Biochemist: The target is the PTS glucose transporter subunit IIA from Corynebacterium.

Target sequence: MNAALAGAATGTRTERSTDSPAAQPQDHGPLEVRAPIPGTVIPLSQVEDKTFASETVGRGLAIRPEQGVLEAVAPVSGRIMQLFPHAFAIMTDDRIGVLVHLGIDTVELNGQGFTVHAAKGDHVVQGQPIVTYDVPAVAAAGRPTTVPVVVMDSRRMEITMASEPAENESVTTMRPLFSVEKPTPRG

Starting minibinder sequence: MSEEGLSEEELEERVMELKEEIAELNLEISELIRRLPEGYDEGYIKAMEGYTKQALLRTDPAVAIAILRYMVEAFKRVKREAEEKLAKQ

The predicted pose of the binder on its target:
Amino acid sequence: MNAALAGAATGTRTERSTDSPAAQPQDHGPLEVRAPIPGTVIPLSQVEDKTFASETVGRGLAIRPEQGVLEAVAPVSGRIMQLFPHAFAIMTDDRIGVLVHLGIDTVELNGQGFTVHAAKGDHVVQGQPIVTYDVPAVAAAGRPTTVPVVVMDSRRMEITMASEPAENESVTTMRPLFSVEKPTPRG
Amino acid sequence: MSEEGLSEEELEERVMELKEEIAELNLEISELIRRLPEGYDEGYIKAMEGYTKQALLRTDPAVAIAILRYMVEAFKRVKREAEEKLAKQ
């Protein structure tokens, strides 16, 4: 329940950037991917889907979510490339695609257990609510509730990733999960 | 289930459309790199094709669409880079 805020997060008319090259500062450091939901961190190898577990979609971590109705938030800032009730992908300004998948085999639930708060094409800020995830409803439907958080195509690319939380550590929403840095161009 | 109202059949049609777009981009890229001087790394492009094919094995249509949209953007970038290299020569 969040009766405290009323739409104050919009209408940003940033003052002039007419001749500003200062619009690039977020590129100098690694991209930080933050936990979209609270839960227990597990390696992808423990995910109940072979394509995620083998890292074929990409490298990353997974979260076994807490019980309850949770808000899944944007793990990175960027543009929503695709959004379904049970999964969403965000493209960062540095062209890194991050996929969050809510539960396993949950496409078969036809949106039950999920409420969408954003749309494909939206620019979102890290931490912005994207989908409400009713974890008990998905579990009652007999589906694993595990949430992979992966960087698409990251096994093929020479991407450096560093994980923050330890395996089996509890994390809260927005806790840093891992950082991503693209390799320096080969010269 | 739906992408805000799409049936499973419509989602699968969307997947096929995106695969066709990638195939056309690959043909265009192949033509561009044949005109570049030696040294263009075709292995990078083959690896992108490999990822696309492997990542779609046994994925649900929603995940497949997300992967394919990401890869369409990646192939478009490769095409633009090849065009820029060709223009510099």
């Amino acid at each position: 329940m969040n009766a405290a805020l009323a739409g104050a997060a919009t209408g940003t008319r940033t003052e002039r950037s007419t001749d500003s090259p200062a619009a690039q500062p977020q590129d100098h450091g690694p991209l930080e991917v933050r936990a979209p939901i609270p839960g227990t961190v597990i390696p992808l190898s423990q995910v109940e889907d072979k394509t995620f577990a083998s890292e074929t979609v990409g490298r990353g971590l997974a979260i076994r979510p807490e019980q309850g109705v949770l808000e899944a938030v944007a793990p990175v800032s960027g543009r929503i490339m695709q959004l379904f009730p049970h999964a969403f992908a965000i493209m960062t300004d540095d062209r890194i695609g991050v996929l969050v998948h809510l539960g396993i085999d949950t496409v078969e639930l036809n949106g039950q257990g999920f409420t969408v708060h954003a749309a494909k094409g939206d620019h979102v800020v890290q931490g912005q609510p994207i989908v409400t995830y009713d974890v008990p409803a998905v579990a009652a439907a007999g589906r694993p509730t595990t949430v992979p958080v992966v960087v698409m195509d990251s096994r093929r690319m020479e991407i450096t990733m560093a994980s923050e939380p330890a395996e089996n550590e509890s994390v809260t929403t927005m806790r840093p999960l891992f950082s991503v840095e693209k390799p320096t161009p080969r010269g | 289930m739906s992408e805000e109202g799409l049936s499973e059949e419509e989602l699968e049609e969307r997947v096929m459309e995106l695969k066709e777009e990638i195939a056309e981009l690959n043909l265009e890229i192949s033509e561009l790199i044949r005109r570049l001087p030696e040294g263009y790394d075709e292995g990078y492009i083959k690896a992108m094709e490999g990822y696309t094919k492997q990542a779609l094995l046994r994925t649900d249509p929603a995940v497949a669409i997300a992967i394919l949209r990401y890869m369409v953007e990646a192939f478009k970038r490769v095409k633009r880079e090849a065009e820029e290299k060709l223009a510099k020569q």

Structural biologist: Every structure and outcome here is a computed prediction, untested by experiment.

Biochemist: Give me a call on Y51V: keep, cut, or indifferent?

Structural biologist: Cut; predicted binding worsens sharply. On binder helix 2, Y51 lies against target V57 and D153 and hydrogen-bonds to their backbones. The variant cannot be placed reliably, presumably because valine lacks both the reach and the hydroxyl.

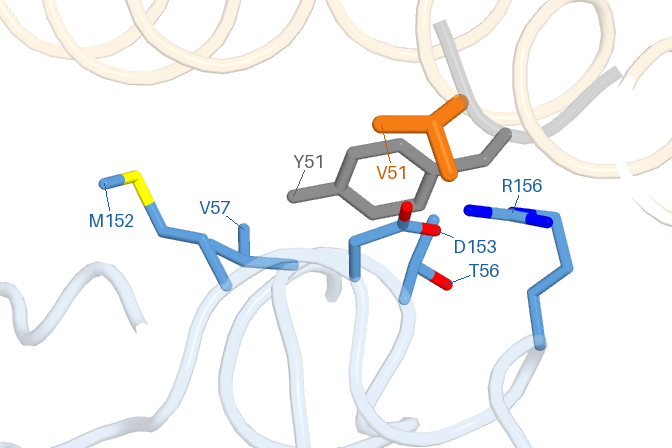
Y51V laid onto the earlier pose near target V57 and D153, with the old side chain gray, the new one orange and target residues blue. Dashes in these pictures mark polar contacts in a single prediction; the text follows the consensus of the predictions, so the two can differ.

Biochemist: Would V63T outcompete the starting design?

Structural biologist: No, it is predicted to lose badly. V63, on binder helix 3, rests against target H101, and no dependable binding arrangement emerges with threonine. Their sizes are similar, so added polarity may be the problem.

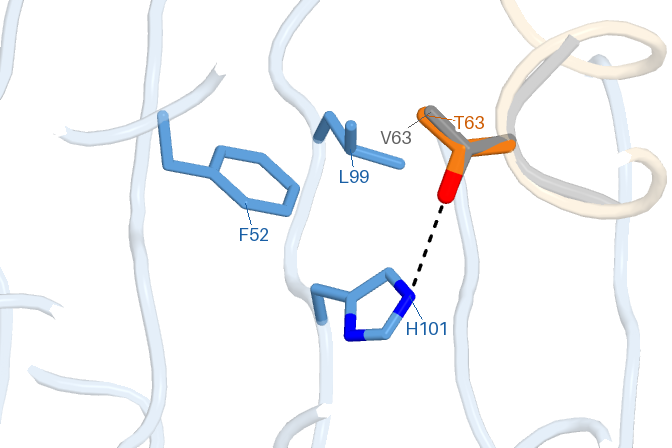
V63T with target F52, L99 and H101.

Biochemist: Following A55G, how does the binder compare?

Structural biologist: Its modelled binding is far worse. Binder A55 only grazes target T51, T56 and V57, yet glycine leaves the placement uncertain. Its flexibility may destabilise helix 2.

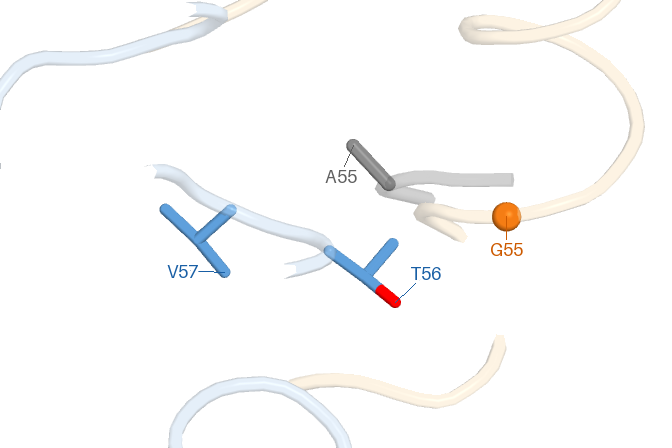
A55G with target T56 and V57.

Biochemist: Categorise R69E: affinity-enhancing, reducing, or neutral?

Structural biologist: Affinity-enhancing in the predictions, so this candidate becomes the current lead. On binder helix 3, R69 contacts target M81 and Q82 but sits near the positive K120. Glutamate retains a hydrogen bond to Q82 and forms a salt bridge with K120, apparently turning repulsion into attraction.

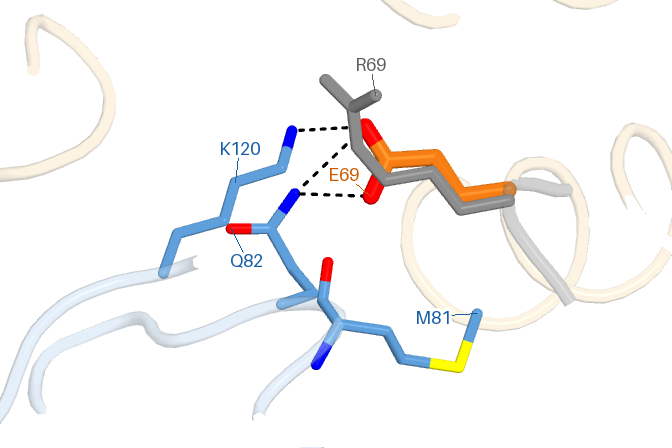
R69E with target M81, Q82 and K120.

Biochemist: What is the net effect of adding E3R?

Structural biologist: Essentially none is predicted, so it is left out. Binder E3, in the N-terminal loop, only brushes target L83 and F84 in the current lead, and arginine finds no lasting partner.

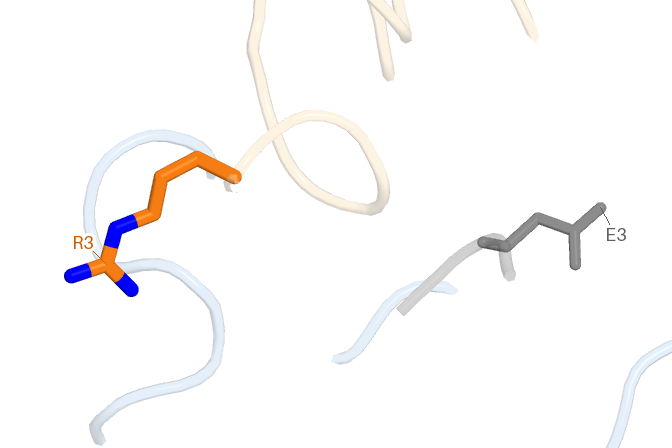
E3R with the old binder laid onto the new pose and no target residue close enough to draw.

Biochemist: Does M48F bind more tightly than the current lead?

Structural biologist: No, less tightly, by prediction. Either side chain on binder helix 2 leans on target R156. Some packing is gained elsewhere, while binder Y70 loses its hydrogen bond to the target's R95 backbone. These mixed changes give no clear cause.

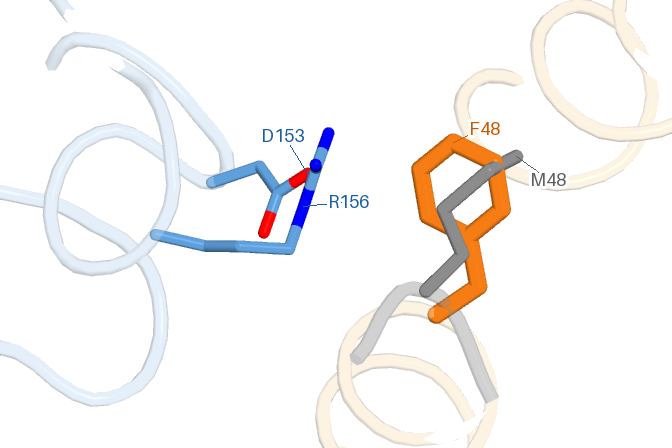
M48F with target D153 and R156.

Biochemist: Your call on Y44W: keep, cut, or indifferent?

Structural biologist: Cut; computed binding worsens. Y44, on binder helix 2, skims target R156, whereas tryptophan holds no contact. Binder Y70 again loses its bond to target R95 despite gains elsewhere, so extra bulk here may disturb the fit indirectly.

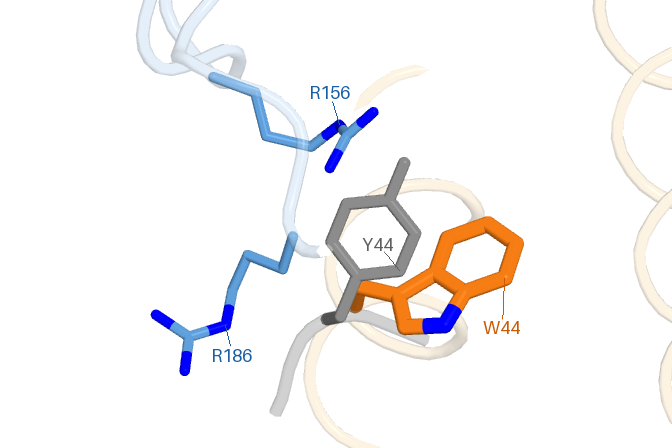
Y44W with target R156 and R186.

Biochemist: Would I65V/E69L/R77I outcompete the current lead?

Structural biologist: No, it is expected to lose by a wide margin. Along binder helix 3, V65 still touches target Q82 and F84, and I77 meets target R95. L69 packs against target M81 and Q82 but gives up the Q82 hydrogen bond and K120 salt bridge. That loss is a plausible cause, though no mutation is isolated.

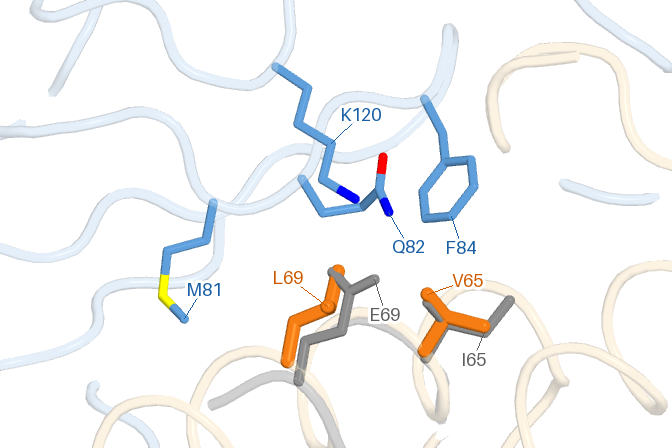
I65V/E69L with target M81, Q82, F84 and K120.

Biochemist: Following A66I, how does the binder compare?

Structural biologist: It is predicted to bind far better and becomes the current lead. On binder helix 3, alanine hardly reaches the target, while isoleucine nestles against target Q82, F84, A87, L99 and M152. Filling this largely hydrophobic pocket seems to outweigh lost contacts, including those of binder V63 with target F52 and H101.

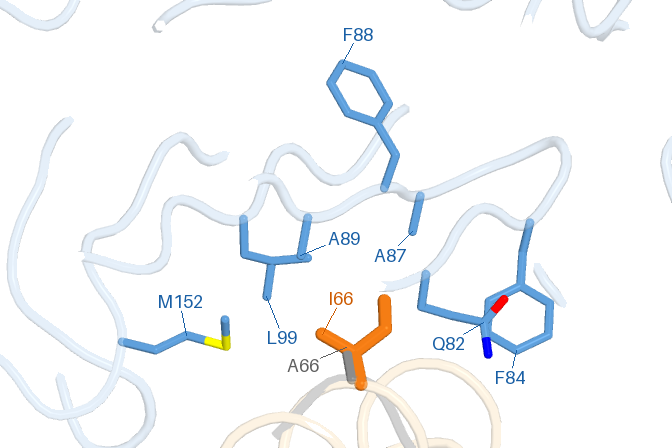
A66I with target Q82, F84, A87, L99 and M152.

Biochemist: How would you categorise E3D/D60E/A74K?

Structural biologist: Affinity-enhancing, as modelled, and all three mutations carry forward. In the binder loop before helix 3, the longer E60 keeps aspartate's contact with target V107 and adds hydrogen bonds to H86 and H101. On helix 3, K74 forms a salt bridge with target D153, where alanine has no partner. Binder D3 makes no stable contact. The new polar pairs probably help, but their shares cannot be separated.

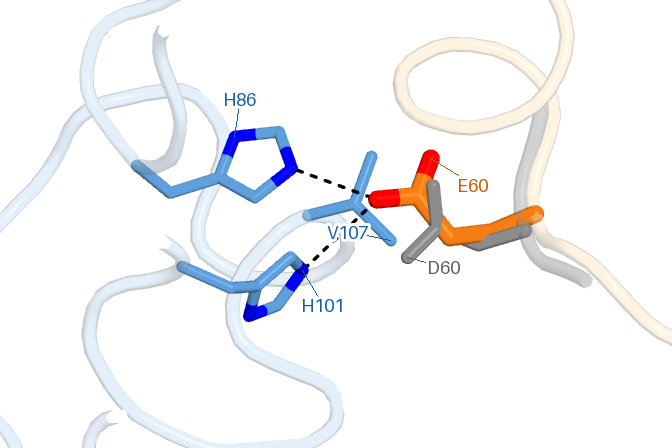
D60E with target H86, H101 and V107.

Biochemist: What is the net effect of Y40I/Y44Q/M48Q?

Structural biologist: A net loss in predicted binding. Binder positions 40, in a loop, and 44, on helix 2, have no persistent target contact before or after, and 48 only grazes target D153. Direct contacts don't explain it, although binder Y51, I66 and Y70 all lose interactions, suggesting an indirect effect.

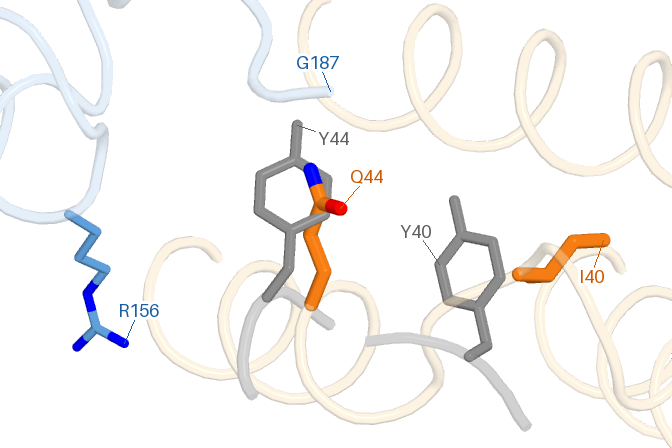
Y40I/Y44Q with target R156 and G187.

Biochemist: Does Q54K bind more tightly than the current lead?

Structural biologist: No, about as tightly in the predictions, so Q54 stays. This binder helix 2 residue lightly touches target T56 and R155. Lysine puts a positive charge near R155 at no evident cost.

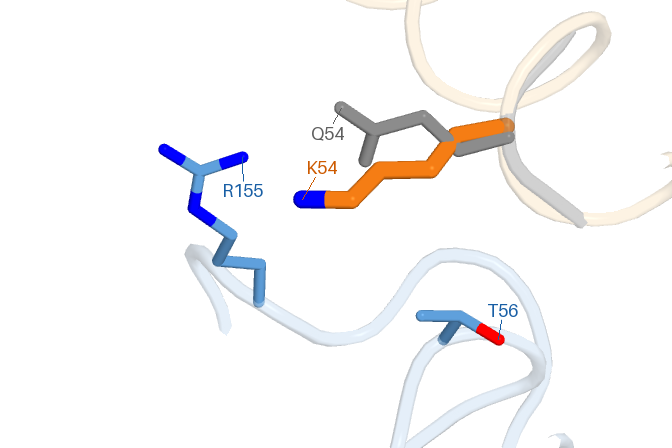
Q54K with target T56 and R155.

Biochemist: Keep, cut, or indifferent on E73D?

Structural biologist: Indifferent; computed binding is flat, and E73 stays. Both acids on binder helix 3 contact target M91. Aspartate adds a salt bridge with target R95, perhaps offset by its weaker preference for helices.

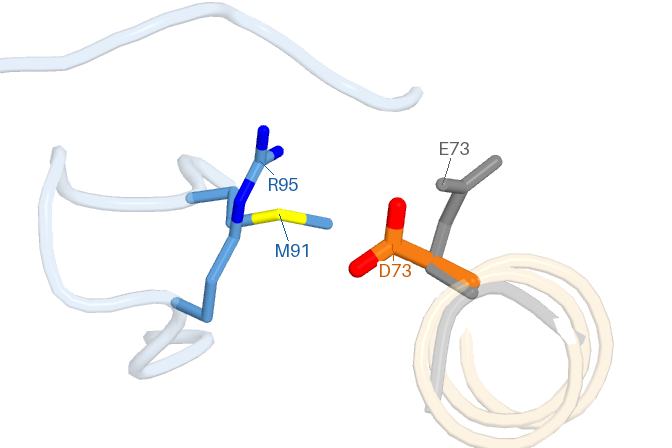
E73D with target M91 and R95.

Biochemist: Would R77K outcompete the current lead?

Structural biologist: Plausibly not; they are predicted to be evenly matched, so R77 stays. On binder helix 3, arginine sits near the like-charged target R95. Lysine rests against that residue but is still positive, which may be why little changes.

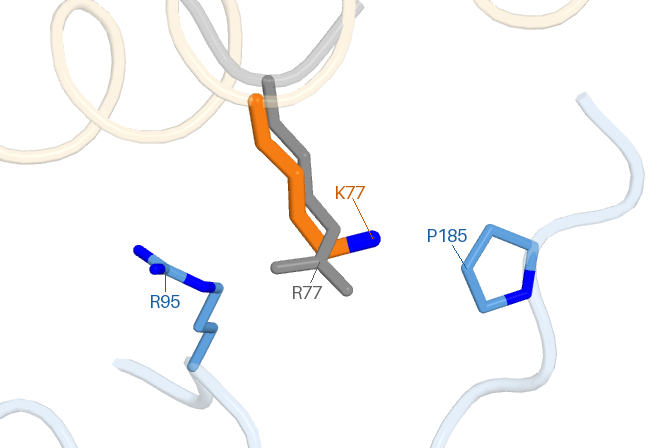
R77K with target R95 and P185.

Biochemist: Following L11I/D41R/E73T, how does the candidate compare?

Structural biologist: Its modelled binding is worse. Position 11 on binder helix 1 loses contact with target F84, and loop position 41 loses its salt bridge with target R186, while T73 still meets target M91. The binder also shifts, separating its Y51 from target V57 and M152. No single mutation can be blamed.

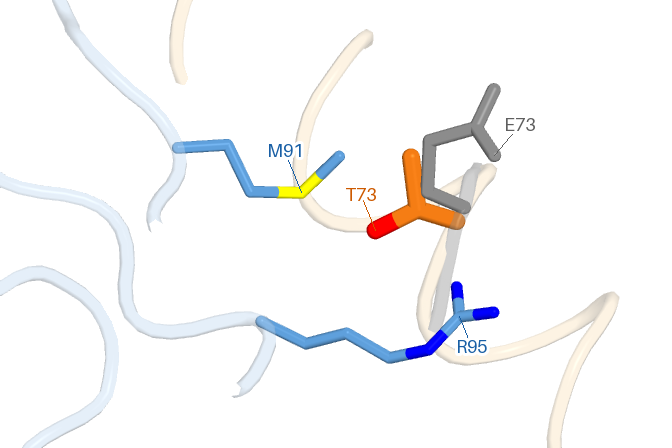
E73T with target M91 and R95.

Biochemist: Categorise A62S: enhancing, reducing, or neutral?

Structural biologist: Affinity-neutral by prediction, so A62 stays. Serine on binder helix 3 preserves the contact with target F84 and hydrogen-bonds to H86, but binder E60 loses its bonds to target H86 and H101. The changes may cancel.

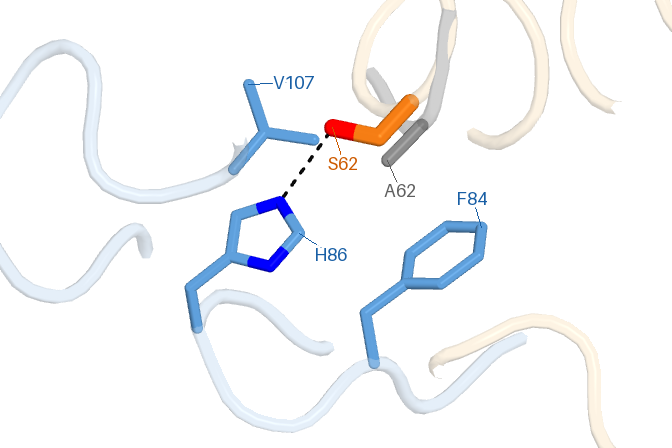
A62S with target F84, H86 and V107.

Biochemist: Which design is best overall?

Structural biologist: The one carrying E3D/D60E/A66I/R69E/A74K. It is predicted to bind far better than the start, with a confidently modelled interface.

Final sequence: MSDEGLSEEELEERVMELKEEIAELNLEISELIRRLPEGYDEGYIKAMEGYTKQALLRTEPAVAIIILEYMVEKFKRVKREAEEKLAKQ

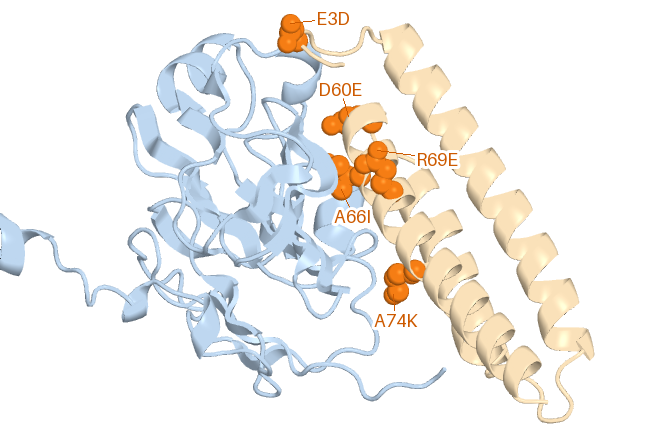
The whole final complex, with the target pale blue, the binder pale orange and side chains that differ from the start as orange spheres.

Biochemist: What does this target want from a binder?

Structural biologist: The predictions favor a hydrophobic centre on binder helix 3. Isoleucine at 66, the clearest gain, fills the pocket by target F84, L99 and M152, while binder Y70 covers target M81, M91 and M152. On helix 2, they favor tyrosine at 51, which reaches the backbones of target V57 and D153.

Around that centre, they favor complementary polar groups: glutamate at 69 facing target K120 and, with only joint evidence, glutamate at 60 by target H86 and H101 and lysine at 74 by target D153. An extra salt bridge or hydrogen bond does not guarantee a predicted gain, as binder positions 73 and 62 show.

They argue against valine at binder position 51, glycine at 55, threonine at 63 and bulkier aromatics at 44 or 48. Combined mutations also suggest caution in replacing binder L11, D41 or E69, and even residues that scarcely meet the target may support the fit.